Mutating a nanobody against a HicB-like antitoxin

How can a binder cover oily side chains while satisfying the polar groups beside them? This site, on a bacterial HicB-like antitoxin domain protein, offers a strand with backbone groups open to hydrogen bonding, next to a helix that mixes hydrophobic and acidic residues. All structures and outcomes here are computed predictions, untested by experiment.

Target sequence: MQSVDDLQKKNKPQLISVVVENNQDGYLARIPGIQGAFAEGDTPQDAIFNCIDVLKIIIDYKKEQNKPLNLETIELSDDSCLTFAIPIQI

Starting nanobody (VHH): QLQLVESGGGLVQAGGSLRLSCTASGSSWAIGWFRQGPGKEREFVAVILWNKRAMYYVDSVKGRFTISRDNAKNTLYLQMNSLKSEDTAVYYCAASLYGGGGFDYWGKGTRVTVSS

This is the structural model for those sequences.
């Protein structure tokens, strides 16, 4: 039976940590807990979203291999509030 | 249907270098390298996203292998440096067209043998 877990994963957002570092030519993003995953971008936002695209590949590969994803996440509840610090140019 | 053809495999001494190539018949969302060593399961090596500087390397090759692509030639490269006997495997190029559902398109593979 294709599991209820697949449906629940689509319907329950998870929080992950993404580390963004400024370097001389832009921004580098990586995911703590997943060594070897990284992405660059001209803005912090680009680096983050590119890194999330890499994460999607890793998730899909681990599911296909029936291997656990050893990534710490925080499941959001219906009552959760999210606060973001977003850099802007004024 | 996307076609992938690997080349560049061969025999190389430990500590040496080798560059693999994969020519693709068209574009993909992601393209990468897998390998299967003697008596082992096929394992992920490295992947790169289309038109992005976004990649993933398995820990065992990080810092020694570099994935790159030439989009004008639809060619993927794997530069392998500081080769070890553990790197002996058949190396496969694989692609994902849509970003979901894993890697659906595979080459026939190219053999790399690292001698001590």
């Amino acid at each position: 039976m294709q599991s209820v877990d697949d449906l629940q994963k689509k319907n329950k957002p998870q929080l992950i940590s993404v580390v963004v570092e400024n370097n001389q030519d832009g921004y580098l993003a990586r995911i703590p807990g997943i060594q070897g995953a990284f992405a660059e971008g001209d803005t912090p936002q680009d680096a983050i979203f590119n890194c999330i695209d890499v994460l999607k590949i890793i998730i899909d590969y681990k599911k296909e291999q029936n291997k656990p994803l050893n990534l710490e996440t925080i499941e959001l509840s219906d009552d959760s509030c999210l606060t973001f610090a977003i850099p802007i140019q004024i | 249907q996307l076609q992938l053809v690997e080349s560049g495999g061969g025999l190389v001494q430990a500590g040496g270098s080798l560059r693999l190539s994969c020519t693709a018949s068209g574009s993909s969302w992601a393209i990468g390298w897998f390998r299967q060593g003697p008596g082992k399961e096929r394992e992920f090596v490295a992947v790169i996203l289309w038109n992005k500087r976004a990649m993933y390397y398995v820990d065992s090759v990080k810092g020694r292998f570099t994935i790159s692509r030439d989009n004008a030639k639809n060619t993927l490269y794997l530069q392998m440096n500081s080769l070890k006997s553990e790197d002996t495997a058949v190396y496969y190029c694989a692609a994902s067209l849509y970003g979901g559902g894993g890697f659906d398109y595979w080459g026939k593979g190219t053999r790399v043998t690292v001698s001590s």

Numbering runs sequentially along each chain, not by an antibody scheme. Mutations are always in the binder, and each variant is compared with the baseline, the best design so far.

Problem: What is the predicted effect of Y56A with F103N on binding?

Solution: Negative. In the baseline, binder Y56 lies against target G36, A37 and I58, and binder F103 against target I57. The variant cannot be placed confidently. Lost aromatic packing is a plausible cause, at either position.

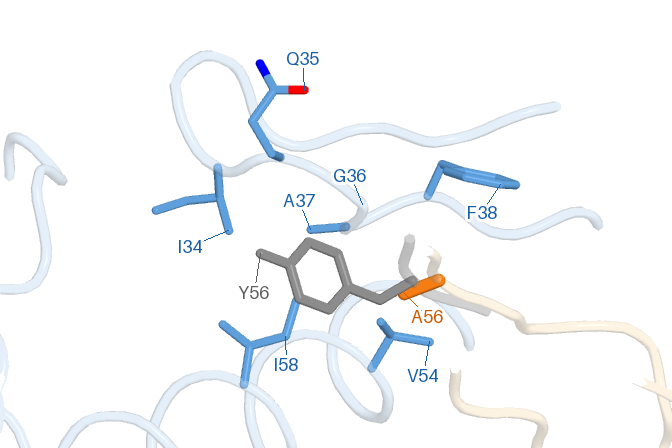
Y56A near target G36, A37 and I58, with the old side chain gray, the new one orange and target residues blue. Throughout, dashed lines are the polar contacts of just the one model drawn; only those that persist from model to model count as bonds in the text.

Problem: Determine whether predicted binding rises after G102R.

Solution: Yes, it rises, and G102R joins the baseline. The glycine only grazes target D60 and E64, and the arginine holds no steady contact. Positive charge may suit this acidic patch, but the contacts do not explain the gain.

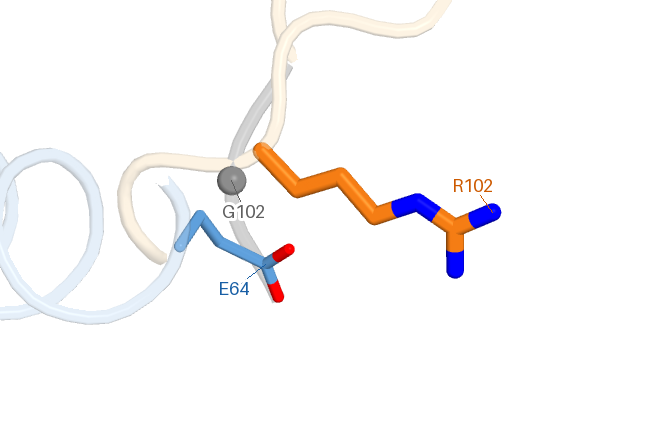
G102R near target E64.

Problem: What do A54N and F103V do to modelled affinity?

Solution: They reduce it greatly. Binder A54 sits against target A39 and N50, and binder F103 covers target I57; no reliable pose remains afterward. Asparagine may crowd the strand, or valine may fall short of the helix.

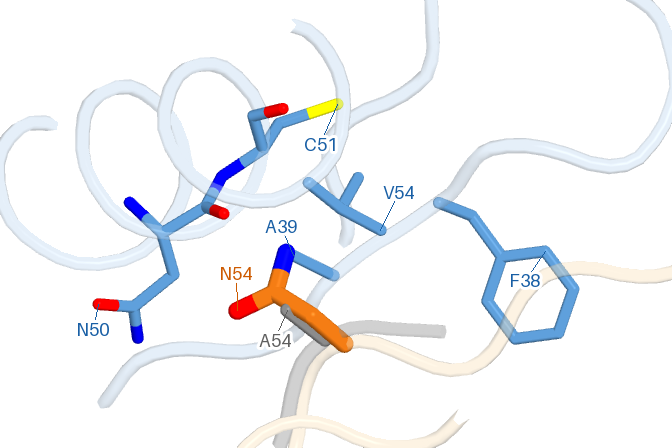
A54N, laid onto the earlier pose, near target A39, N50 and V54.

Problem: What is the expected effect of R53A with Y56L on binding?

Solution: Strongly negative. Binder R53 makes a backbone hydrogen bond and a salt bridge with target E40, while binder Y56 nestles among target I34, G36, A37 and I58. The variant's placement is uncertain. Losing the charge, the ring or both could be responsible.

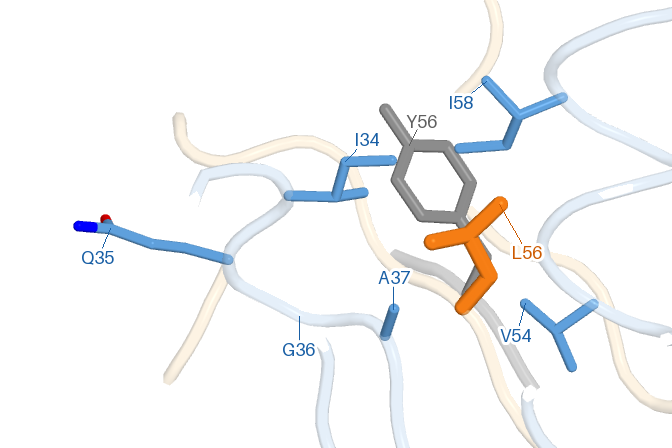
Y56L near target I34, G36, A37 and I58.

Problem: Determine whether computed binding rises after A54G with G99R.

Solution: Yes, it rises, and both are kept. Binder G54 only brushes the target, where alanine rested on target A39 and N50. Binder position 99, previously without steady contact, gains a salt bridge to target D53, although binder R53 loses its bridge to target E40. The new charge pair or the extra room by the strand may help.

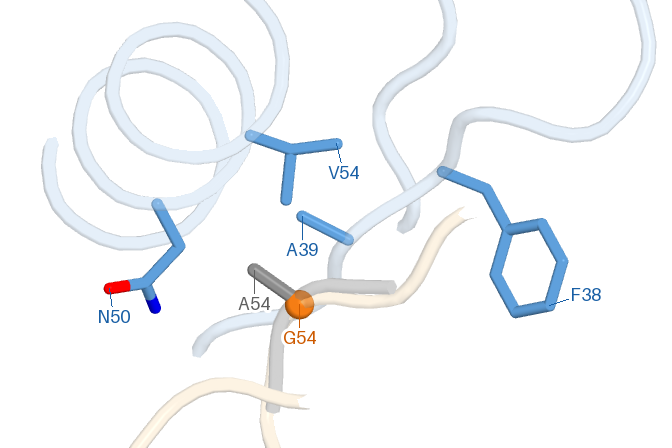
A54G near target F38, A39, N50 and V54.

Problem: What does L49I do to predicted affinity?

Solution: It reduces it sharply. Leucine touches target D53 and V54; isoleucine keeps these and adds target I57, while binder R53 loses a salt bridge to target D42. Branching nearer the backbone may shift the fit against the helix.

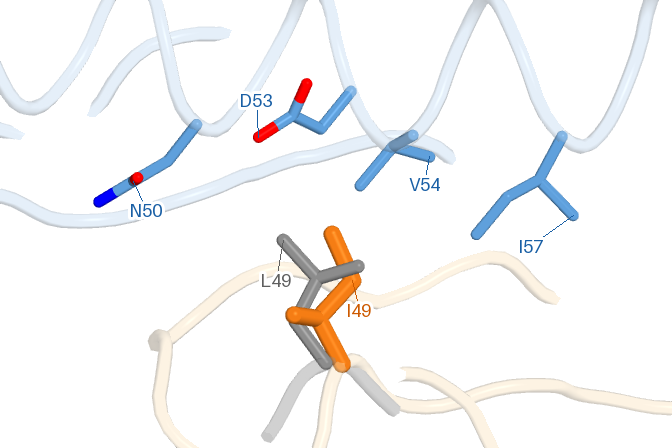
L49I near target D53, V54 and I57.

Problem: What is the modelled effect of M55L on binding?

Solution: Neutral, so the baseline stands. Either residue leans on target F38 and forms a backbone hydrogen bond with it, a bond that needs no particular side chain. Binder Y57 slips off target F38, and binder L49 off target D53, at no evident cost.

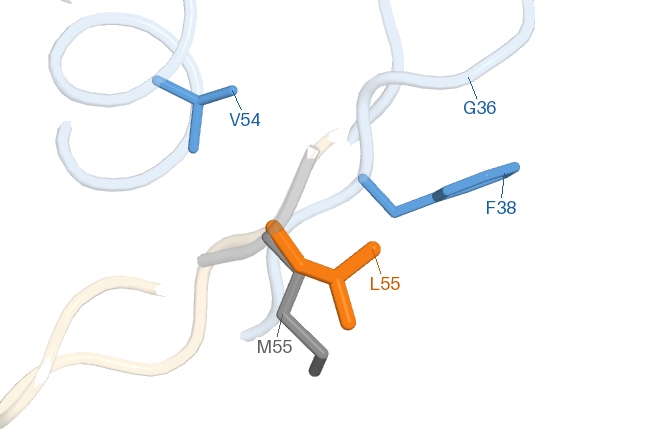
M55L near target G36, F38 and V54.

Problem: Determine whether predicted binding rises after N51Y with G54F.

Solution: No, it falls steeply. Binder N51 has no steady partner, and binder G54 skims target F38, A39 and V54. The variant finds no dependable pose. A ring probably cannot fit at position 54, though N51Y may contribute.

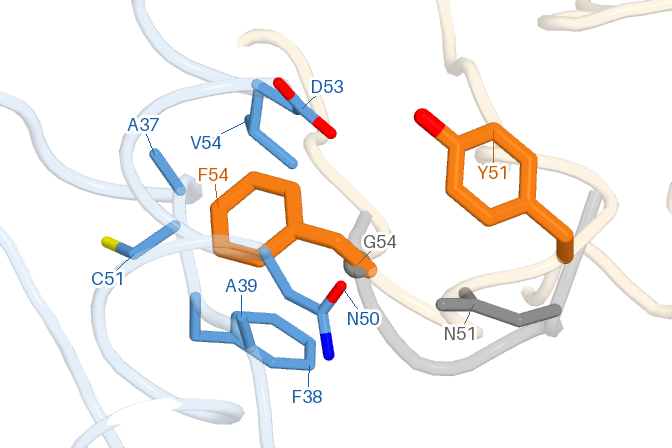
G54F and N51Y, laid onto the earlier pose, near target F38, A39, N50 and V54.

Problem: What does R102G do to expected affinity?

Solution: It leaves it about the same, and arginine stays. In this baseline, binder R102 forms a salt bridge with target E64, which glycine gives up. That bridge appears dispensable here, despite the earlier gain from G102R.

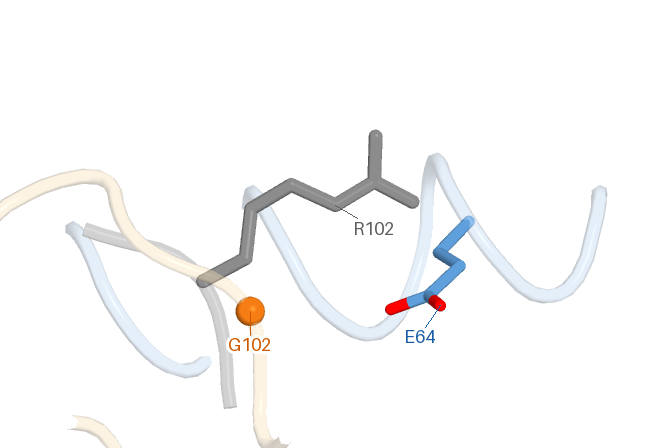
R102G near target E64.

Problem: What is the computed effect of K52Y with Y56H on binding?

Solution: Strongly negative. Binder position 52 has no steady contact before or after. At position 56, histidine keeps target G36, A37 and I58 and hydrogen bonds to the G36 backbone, but loses target I34. The smaller, more polar ring may fill this spot poorly, though K52Y cannot be excluded.

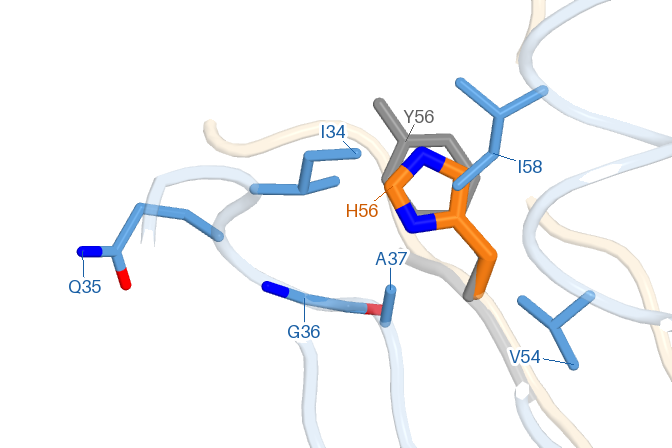
Y56H near target I34, G36, A37 and I58.

Problem: Determine whether modelled binding rises after W50S with S96I.

Solution: Yes, it rises, and both enter the baseline. Binder I96 reaches target I57, where serine made no lasting contact, while neither residue at binder position 50 engages the target. Added hydrophobic cover on the helix is a likely reason, but the mutations are not tested separately.

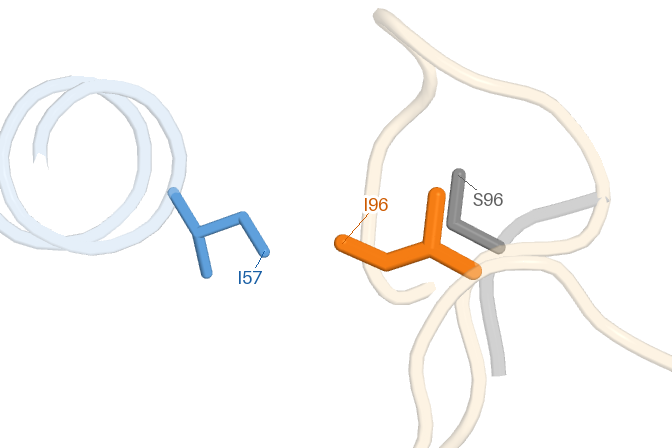
S96I near target I57.

Problem: What does I96V do to predicted affinity?

Solution: It leaves it essentially alone, and isoleucine stays. The shorter valine loses steady contact with target I57, so that contact by itself seems not to explain the preceding gain.

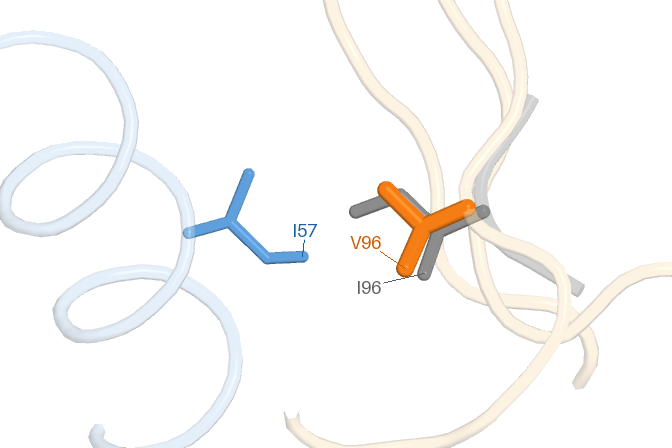
I96V near target I57.

Problem: What is the expected effect of L49F on binding?

Solution: Negative. Phenylalanine keeps leucine's contacts with target N50, D53 and V54 and adds I57. Binder F44 gains a backbone hydrogen bond to target Y61 but leaves target I57, and binder N51 loses its hydrogen bond to target N50. The bulkier ring may displace its neighbours.

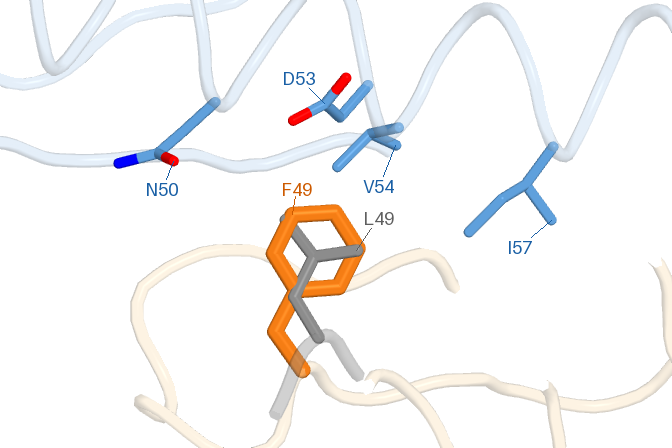
L49F near target N50, D53, V54 and I57.

Problem: Determine whether computed binding rises after W29K with M55F.

Solution: No, it stays flat, and neither is kept. Binder W29 rests on target D53 and I57, whereas lysine only grazes D53. Binder F55 preserves methionine's backbone bond and packing with target F38. Both positions appear tolerant, unless their effects cancel.

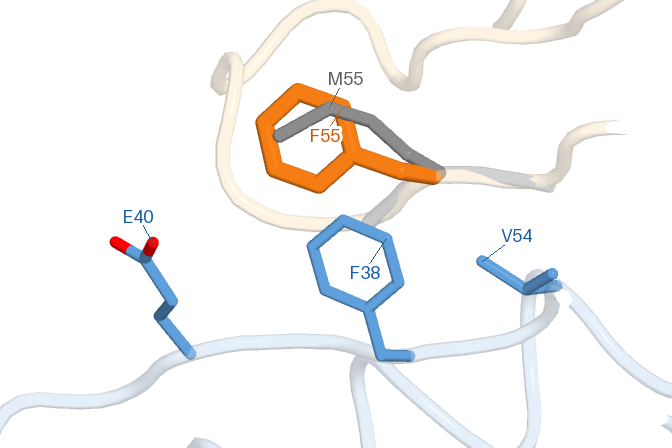
M55F near target F38, E40 and V54.

Problem: What do W29F and K52Q do to modelled affinity?

Solution: They leave it about level, so the baseline holds. Phenylalanine covers target D53 and I57 as tryptophan does, and glutamine, like lysine, hardly reaches target E40. A smaller ring and a neutral side chain seem to suffice.

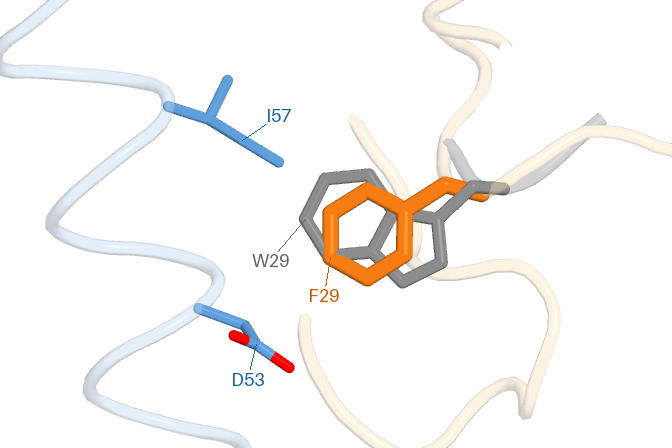
W29F near target D53 and I57.

Problem: What is the predicted effect of V47K with Y56L on binding?

Solution: Strongly negative. Binder V47 lightly touches target I57, and binder Y56 fits among target I34, G36, A37 and I58. No trustworthy pose emerges for the variant. Lysine may bury a charge beside the helix, and leucine again removes the tyrosine ring; either could hurt.

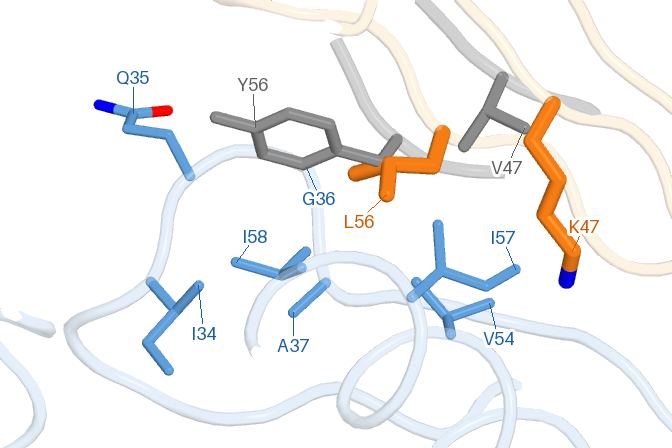
Y56L and V47K near target I34, G36, I57 and I58.

Problem: Determine whether expected binding rises after L49I with N51D.

Solution: No, it falls. Isoleucine trades contact with target N50 for target I57, and binder position 51 loses its hydrogen bond to target N50. L49I was already unfavorable alone, and aspartate may also be unwelcome near the acidic target D53.

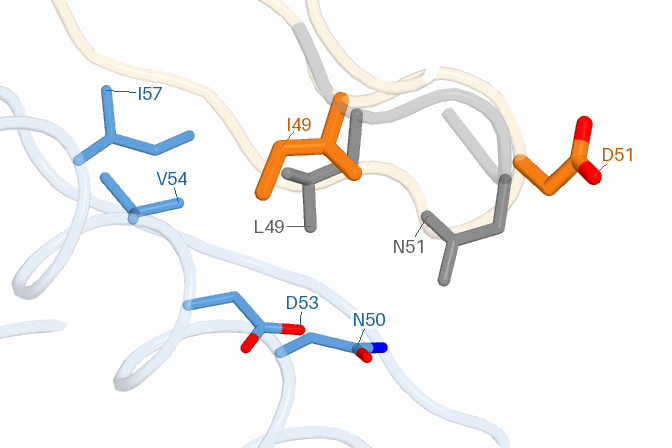
L49I and N51D near target N50, D53, V54 and I57.

The best design overall carries W50S, A54G, S96I, G99R and G102R. It ranks far above the start in predicted binding, and its interface is modelled with moderate confidence.

Final sequence: QLQLVESGGGLVQAGGSLRLSCTASGSSWAIGWFRQGPGKEREFVAVILSNKRGMYYVDSVKGRFTISRDNAKNTLYLQMNSLKSEDTAVYYCAAILYRGGRFDYWGKGTRVTVSS

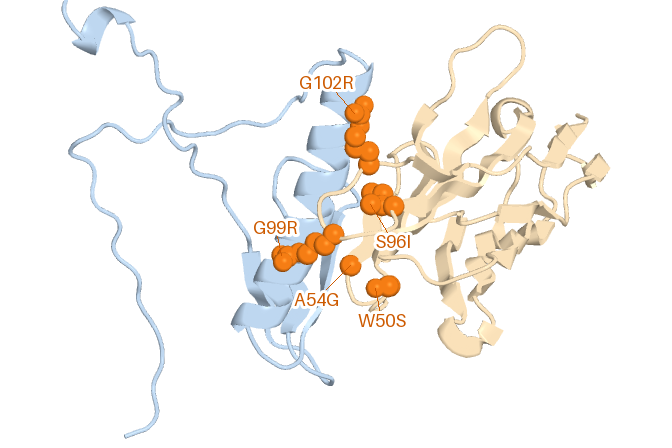
The whole final complex, with the target pale blue, the binder pale orange and side chains that differ from the start as orange spheres.

The predictions favor a binder that pairs the backbone of its residues 53, 55 and 57 with target E40, F38 and G36. Along that stretch they prefer a tiny residue at binder position 54 and tyrosine at 56, between the target's loop and helix, although these positions change only alongside others. Against the helix they favor leucine at binder position 49, the clearest preference from single mutations, with hydrophobic groups such as binder F103 and I96 around target I57. Arginine at binder position 99 appears to suit target D53, while its benefit at 102 depends on context.

Binder position 55 accepts other large hydrophobic residues, and position 29 tolerates a smaller ring or even lysine. The changes the predictions suggest avoiding in the binder are isoleucine or phenylalanine at 49, added bulk at 54, and loss of the aromatic side chains Y56 and F103.